# Substitutions in a minibinder against a glutaredoxin domain

The target was a glutaredoxin domain-containing protein from Mesangiospermae.

Target sequence: MERVSRMVSEKPVVIFSKNSCCMSHTIKSLFCDLGVHPSVHELDEMQRGREIEAALSRLGCNPTVPAVFIGGELVGGENEVMSLHLQRSLKPMLKRAGALWV

Starting binder: SEEYREALEELKRELEEEFERYRRKGGDGEAGMRALHRKLFEIIMRVAKRLRDKLSPEEIAEFFRDFFSIARETFEELRRRNQ

In silico complex, binder last:
Amino acid sequence: MERVSRMVSEKPVVIFSKNSCCMSHTIKSLFCDLGVHPSVHELDEMQRGREIEAALSRLGCNPTVPAVFIGGELVGGENEVMSLHLQRSLKPMLKRAGALWV
Amino acid sequence: SEEYREALEELKRELEEEFERYRRKGGDGEAGMRALHRKLFEIIMRVAKRLRDKLSPEEIAEFFRDFFSIARETFEELRRRNQ
């Protein structure tokens, strides 16, 4: 849990994913289109990836990836992020977290 | 809701068309897979923006849940075939 908390503090947007997870690409493309460069952690490339995945599961992530944090707060996966974007709520959240300026 | 069903069917049809196009081209390599993912993103954004003012927040969330469930299975099957 402490490792996840530290990791989500490193940038305004943090994404946990796996190279085997196709839906992570959709989320990365959205942020790229918005001009945001998230900190991405590919859990299947990390030595402690299973520990991090277990922590995400305890936070309620199911499936565990992709998991998106904005401003240190869990937003969710592709469903939640895309829904927020379509409702015009994602950009304001990114601005509050310092990921977007003016 | 009829617009929900129509949009989901449109997304499914376009996804299948792009997968078939990918397969016909010999369907491998990271570049081909990346192009397929970018195309999927473009399709979903186009359809979703059309629905934005026609669906409640709850319907939008359900729509993405249903579609991404289908897309996740489809991409996983494609990955298994290309290994």

Nothing here was measured; every structure and every outcome was a computed prediction.

## R38K and F68Q

We begin with R38K and F68Q, predicted to underperform the starting design by far. On binder helix 3, F68 had packed against target M23, E78, N79 and M82, while R38, on helix 2, had no steady partner. The variant could not be placed reliably on the target. Trading an aromatic ring for a polar amide was the likelier cause, though neither substitution was tried alone.

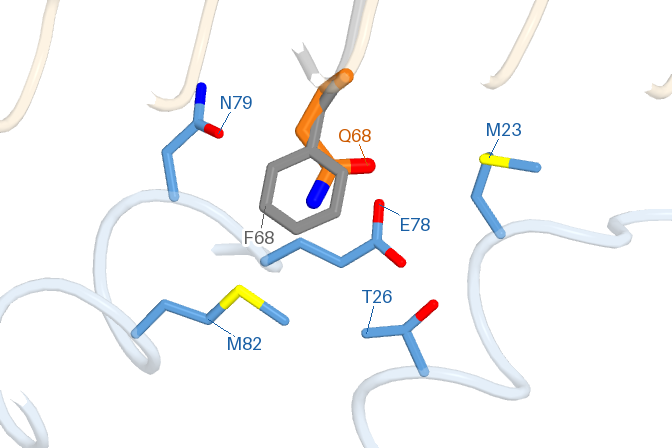
F68Q, with the old side chain gray, the new one orange, and target M23, T26, E78, N79 and M82 blue. In every panel, a dashed line is a polar contact in that particular model; the description keeps to bonds found in a majority of the models.

## P57I and I60T

With P57I and I60T, predicted binding was on par with the running best. On helix 3, the new I57 only grazed target Q87, where proline had packed. The smaller T60 kept target L86 but gave up S83. This end of the helix apparently tolerated lighter contact, and neither substitution was kept.

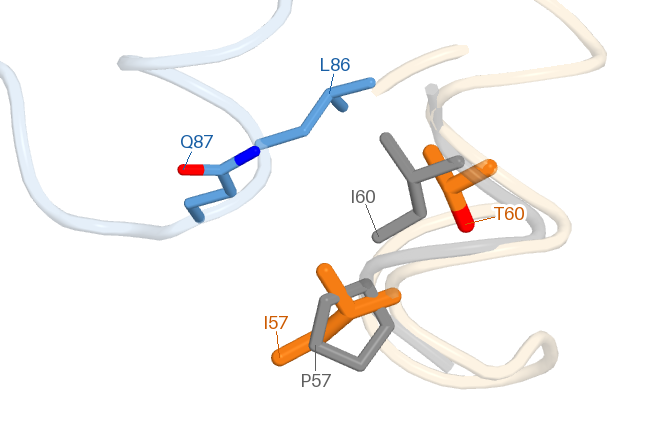
P57I and I60T near target L86 and Q87, with the old binder overlaid on the new pose.

## P57L and R72S

The predicted effect of P57L and R72S on binding was strongly unfavorable. Binder R72, on helix 3, had lain against target M23 and P63 and formed a salt bridge with E78, while binder P57 had met target Q87. No dependable pose emerged. Serine has neither arginine's reach nor its charge, and position 57 had already tolerated a change, so suspicion fell on R72S.

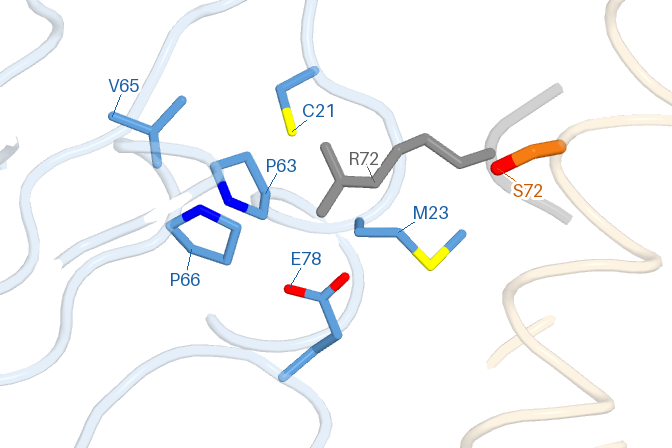
R72S among target C21, M23, P63, V65, P66 and E78.

## L8Y and H37V

L8Y and H37V gave a binder modelled as far tighter, which became the running best. On helix 2, H37 had touched target C22 and H25; the compact, nonpolar valine touched C22 and M23. Nearby, binder F41 traded target S29 and L30 for M23 and E78, and binder R34 gained target H25. Position 8, on helix 1, made no steady contact either way. Valine plausibly let helix 2 settle around target M23, although tyrosine may have helped indirectly.

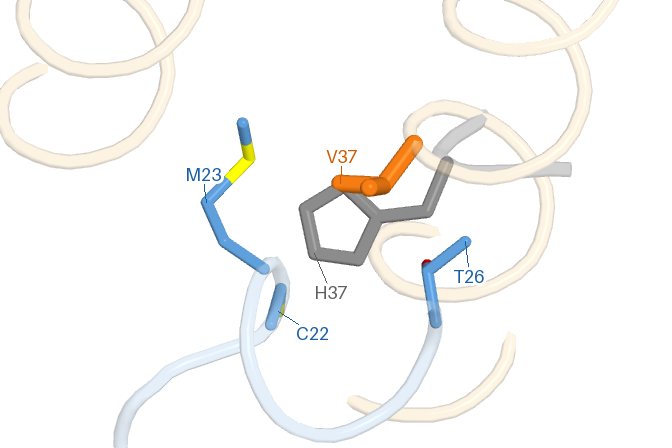
H37V beside target C22, M23 and T26, with the old binder overlaid on the new pose.

## V37P and F75M

V37P and F75M were expected to make the binder less potent, and were dropped. Proline kept target C22 but lost M23, and binder R34 lost target H25. On helix 3, position 75 switched from target M23 to C22. Proline lacks the backbone hydrogen that helices rely on, so it may have distorted helix 2.

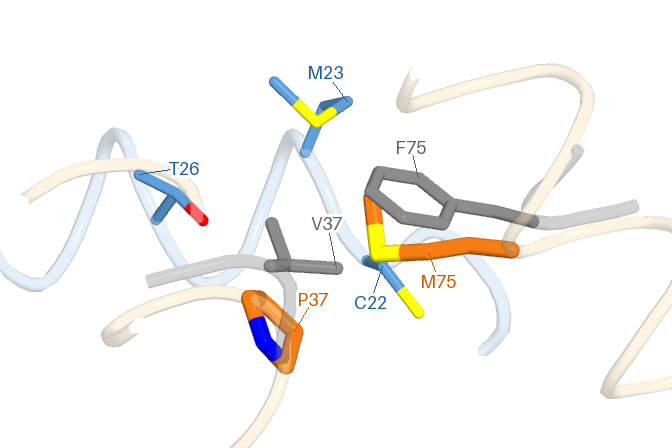
V37P and F75M with target C22, M23 and T26.

## A48P and F68A

For A48P and F68A, the computed change in binding was a large decrease. Binder A48 had rested on target L86, and binder F68 had covered target M23, E78, N79 and M82. The variant had no trustworthy pose. Either a proline within helix 2 or the gap left by the ring could have been responsible.

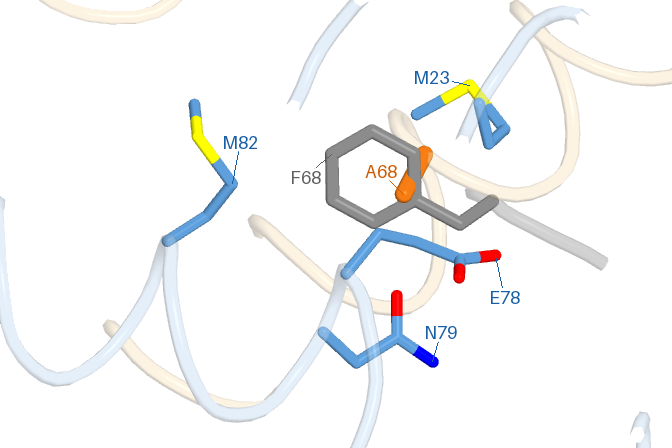
F68A facing target M23, E78, N79 and M82.

## F75M and E76A

F75M and E76A were predicted to outperform the running best, and both were carried forward. Flexible methionine met target M23 as phenylalanine had, while its helix 3 neighbor, position 76, had no steady contact before or after. Elsewhere, binder F41 gained target I27, and binder M45 gained target H85. The credit could not be divided, but the result suggested that proline had been the trouble when F75M came with V37P.

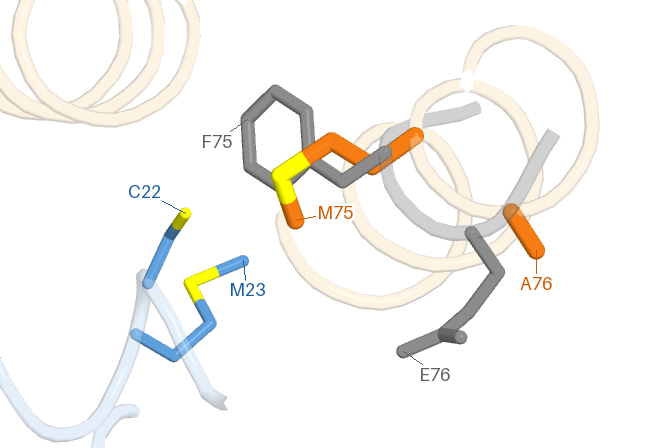
F75M and E76A near target C22 and M23.

## K49E and A71I

K49E and A71I made what was predicted to be a better binder, the new running best. On helix 3, A71 had scarcely reached target M23, whereas the larger isoleucine packed against it. On helix 2, position 49 stayed on target L86 with its charge reversed. Binder M33, V37 and F41 lost target C22, M23 and I27, respectively. Fuller nonpolar packing at position 71 may have outweighed those losses, and glutamate may have suited the neighborhood of positively charged target R88.

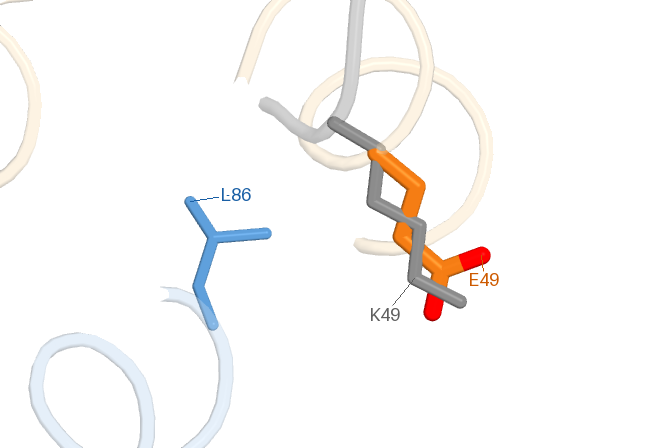
K49E beside target L86.

## V37H and M75F

Restoring two original residues, through V37H and M75F, had a strongly unfavorable predicted effect. Histidine added target H25 to valine's contact with C22, and phenylalanine packed against C22, which methionine had only brushed. But the pose shifted: binder F41 left target M23 for S29, L30 and D33, and binder R34 lost target H25 and a hydrogen bond to the N19 backbone. This roughly reversed the rearrangement seen with L8Y and H37V, suggesting that position 37 influenced how helix 2 sat.

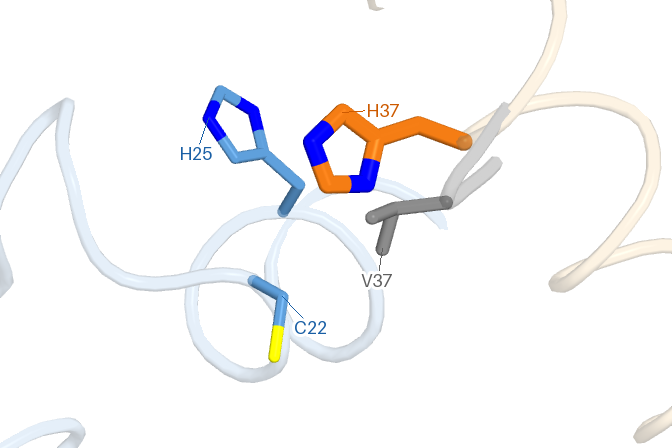
V37H near target C22 and H25, with the old binder overlaid on the new pose.

## R34A and F41W

R34A and F41W, both on helix 2, left the binder looser in the prediction. Alanine gave up arginine's hydrogen bond to the target N19 backbone and its packing on H25, and merely grazed C22. Tryptophan kept phenylalanine's partners, target M23, T26, E78 and M82, and added I27, but binder M45 lost target L86. The cost could have come from the missing arginine, the bulkier ring or both.

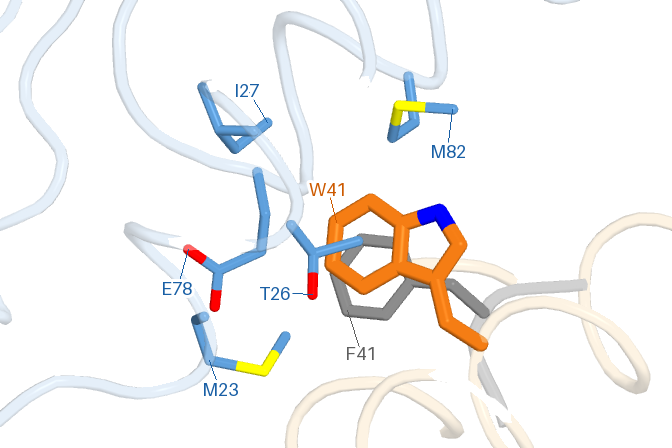
F41W among target M23, T26, I27, E78 and M82.

## A61V and R65Q

A61V and R65Q were expected to leave the binder about equally potent, and were not kept. Before and after, these helix 3 positions only skimmed target S83 and N79, respectively. Size and charge probably mattered little at such marginal contacts.

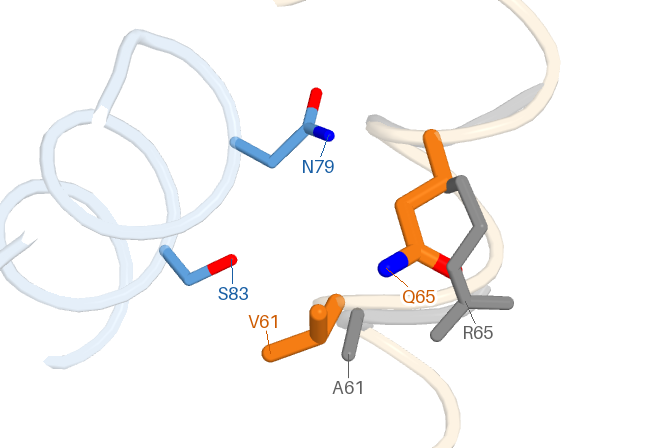
A61V and R65Q near target N79 and S83.

## F64H and F68N

With F64H and F68N, computed binding decreased. On helix 3, H64 kept target M82, S83 and L86 and added a hydrogen bond to S83. Binder N68 kept target M23 and E78 and hydrogen bonded to N79, but lost M82. Binder F41 and R72 both lost target M23, although binder V37 regained it and binder E49 formed a salt bridge with target R88. Polar groups must shed water to bind, and here their new bonds apparently did not make up for the two phenylalanines.

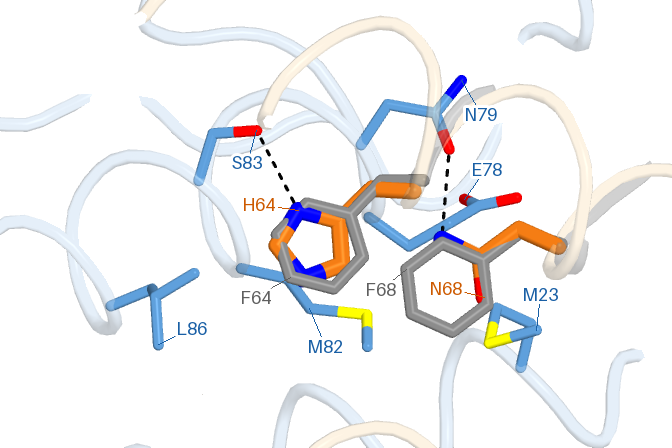
F64H and F68N with target M23, E78, N79, M82, S83 and L86.

## F41R and I71L

F41R and I71L were predicted to fall far short of the running best. Arginine hydrogen bonded to target T26, packed against L30 and formed a salt bridge with D33, but abandoned phenylalanine's contacts with M23 and E78. Binder R38 also paired with target D33. Leucine met target M23 as isoleucine had, so a charged group replacing a nonpolar ring seemed the likelier problem.

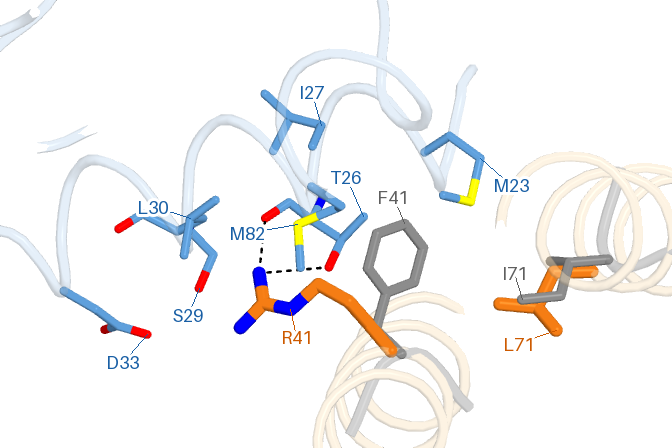
F41R and I71L with target M23, T26, L30, D33, M82 and their neighbors.

## V37Q and I71V

V37Q and I71V yielded a far poorer predicted binder. Glutamine kept target C22 and hydrogen bonded to T26, while the shorter V71 made only glancing contact with target C22 and M23. Binder R34 lost target N19 and H25, and binder F41 lost target M23. A new salt bridge between binder D53 and target R88 apparently could not compensate for the thinner packing.

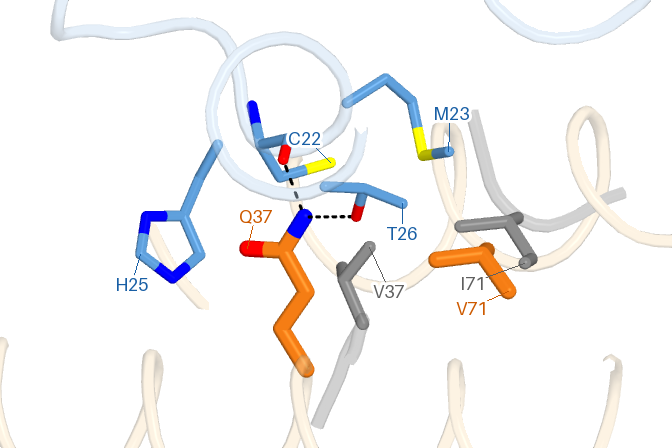
V37Q and I71V beside target C22, M23, H25 and T26.

## L11A and V37Q

L11A and V37Q gave a binder modelled as looser than the running best. Position 11, on helix 1, had no steady target contact in either form. Glutamine this time hydrogen bonded to the target C22 backbone and packed against C22 and H25. Again binder R34 lost target N19, and binder F41 lost target M23, along with E78. The recurring losses pointed toward glutamine, though L11A might have weakened the binder's own fold.

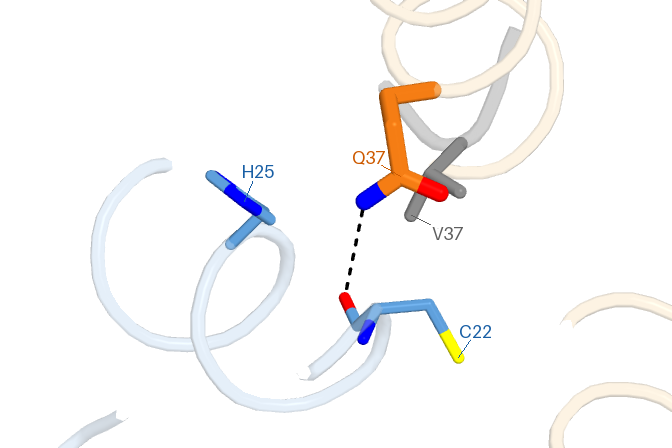
V37Q near target C22 and H25, with the old binder overlaid on the new pose.

## R34N and F41W

R34N and F41W were expected to render the binder less potent. Asparagine, polar but short, lost the hydrogen bond to target N19 and hardly reached C22 and H25. Tryptophan again added target I27 while binder M45 lost target L86. Because both replacements of binder R34 came with F41W, their effects could not be separated.

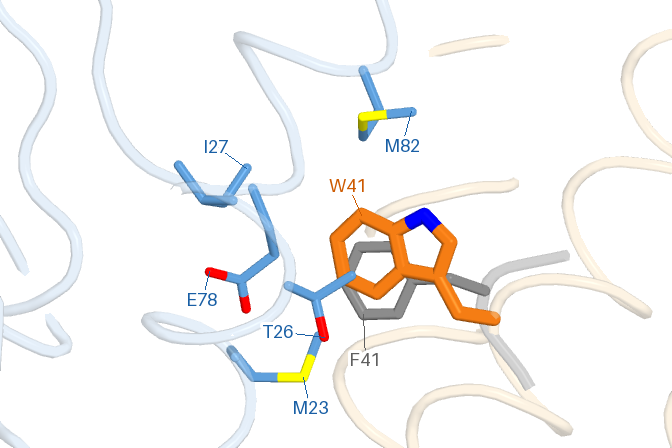
F41W with target M23, T26, I27, E78 and M82.

## M45Y and R79H

M45Y and R79H left predicted potency about the same, and were not kept. On helix 2, tyrosine retained methionine's contacts with target M82 and L86 and added H85. On helix 3, histidine lost arginine's hydrogen bond to the target S20 backbone. The gain and loss may have cancelled, or both may have been minor.

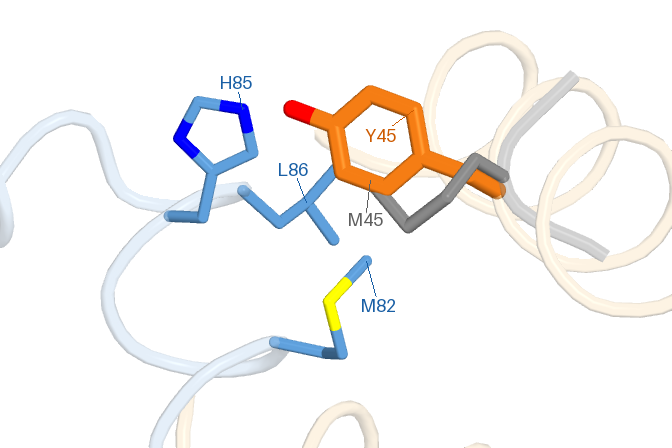
M45Y against target M82, H85 and L86.

## The overall best design

The best design carried L8Y, H37V, K49E, A71I, F75M and E76A, and was predicted to bind far better than the start, with a confidently modelled interface.

Final binder: SEEYREAYEELKRELEEEFERYRRKGGDGEAGMRALVRKLFEIIMRVAERLRDKLSPEEIAEFFRDFFSIIRETMAELRRRNQ

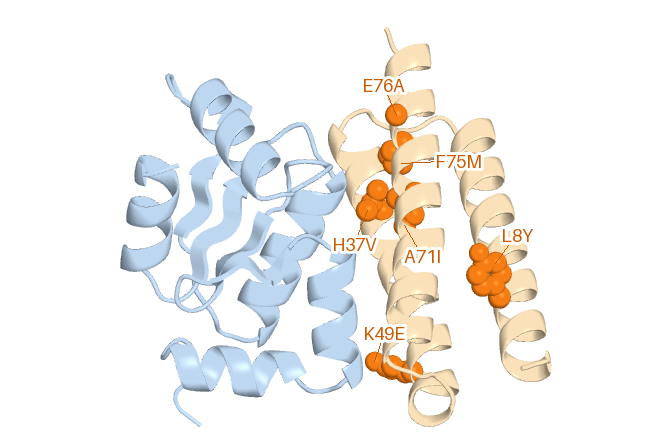
The final complex, with the target pale blue, the binder pale orange and the substituted side chains as orange spheres.

So what did this target want? The predictions favored nonpolar cover over target M23, M82 and L86, supplied by binder helices 2 and 3. That meant phenylalanines at binder positions 41, 64 and 68, compact valine at 37 and isoleucine at 71, with M45 and A48 against target L86. Around that core, they favored long arginines: binder R34 reaching the target N19 backbone, and binder R72 pairing with target E78. Binder positions 45, 57, 60, 61, 65 and 79 tolerated some change.

The predictions disfavored proline within helix 2, histidine or glutamine at binder position 37, and small or polar replacements for the three phenylalanines, even when new hydrogen bonds or salt bridges formed. Both variants with tryptophan at 41 also fared worse. Since substitutions always came in pairs, each preference for a single position remained an inference.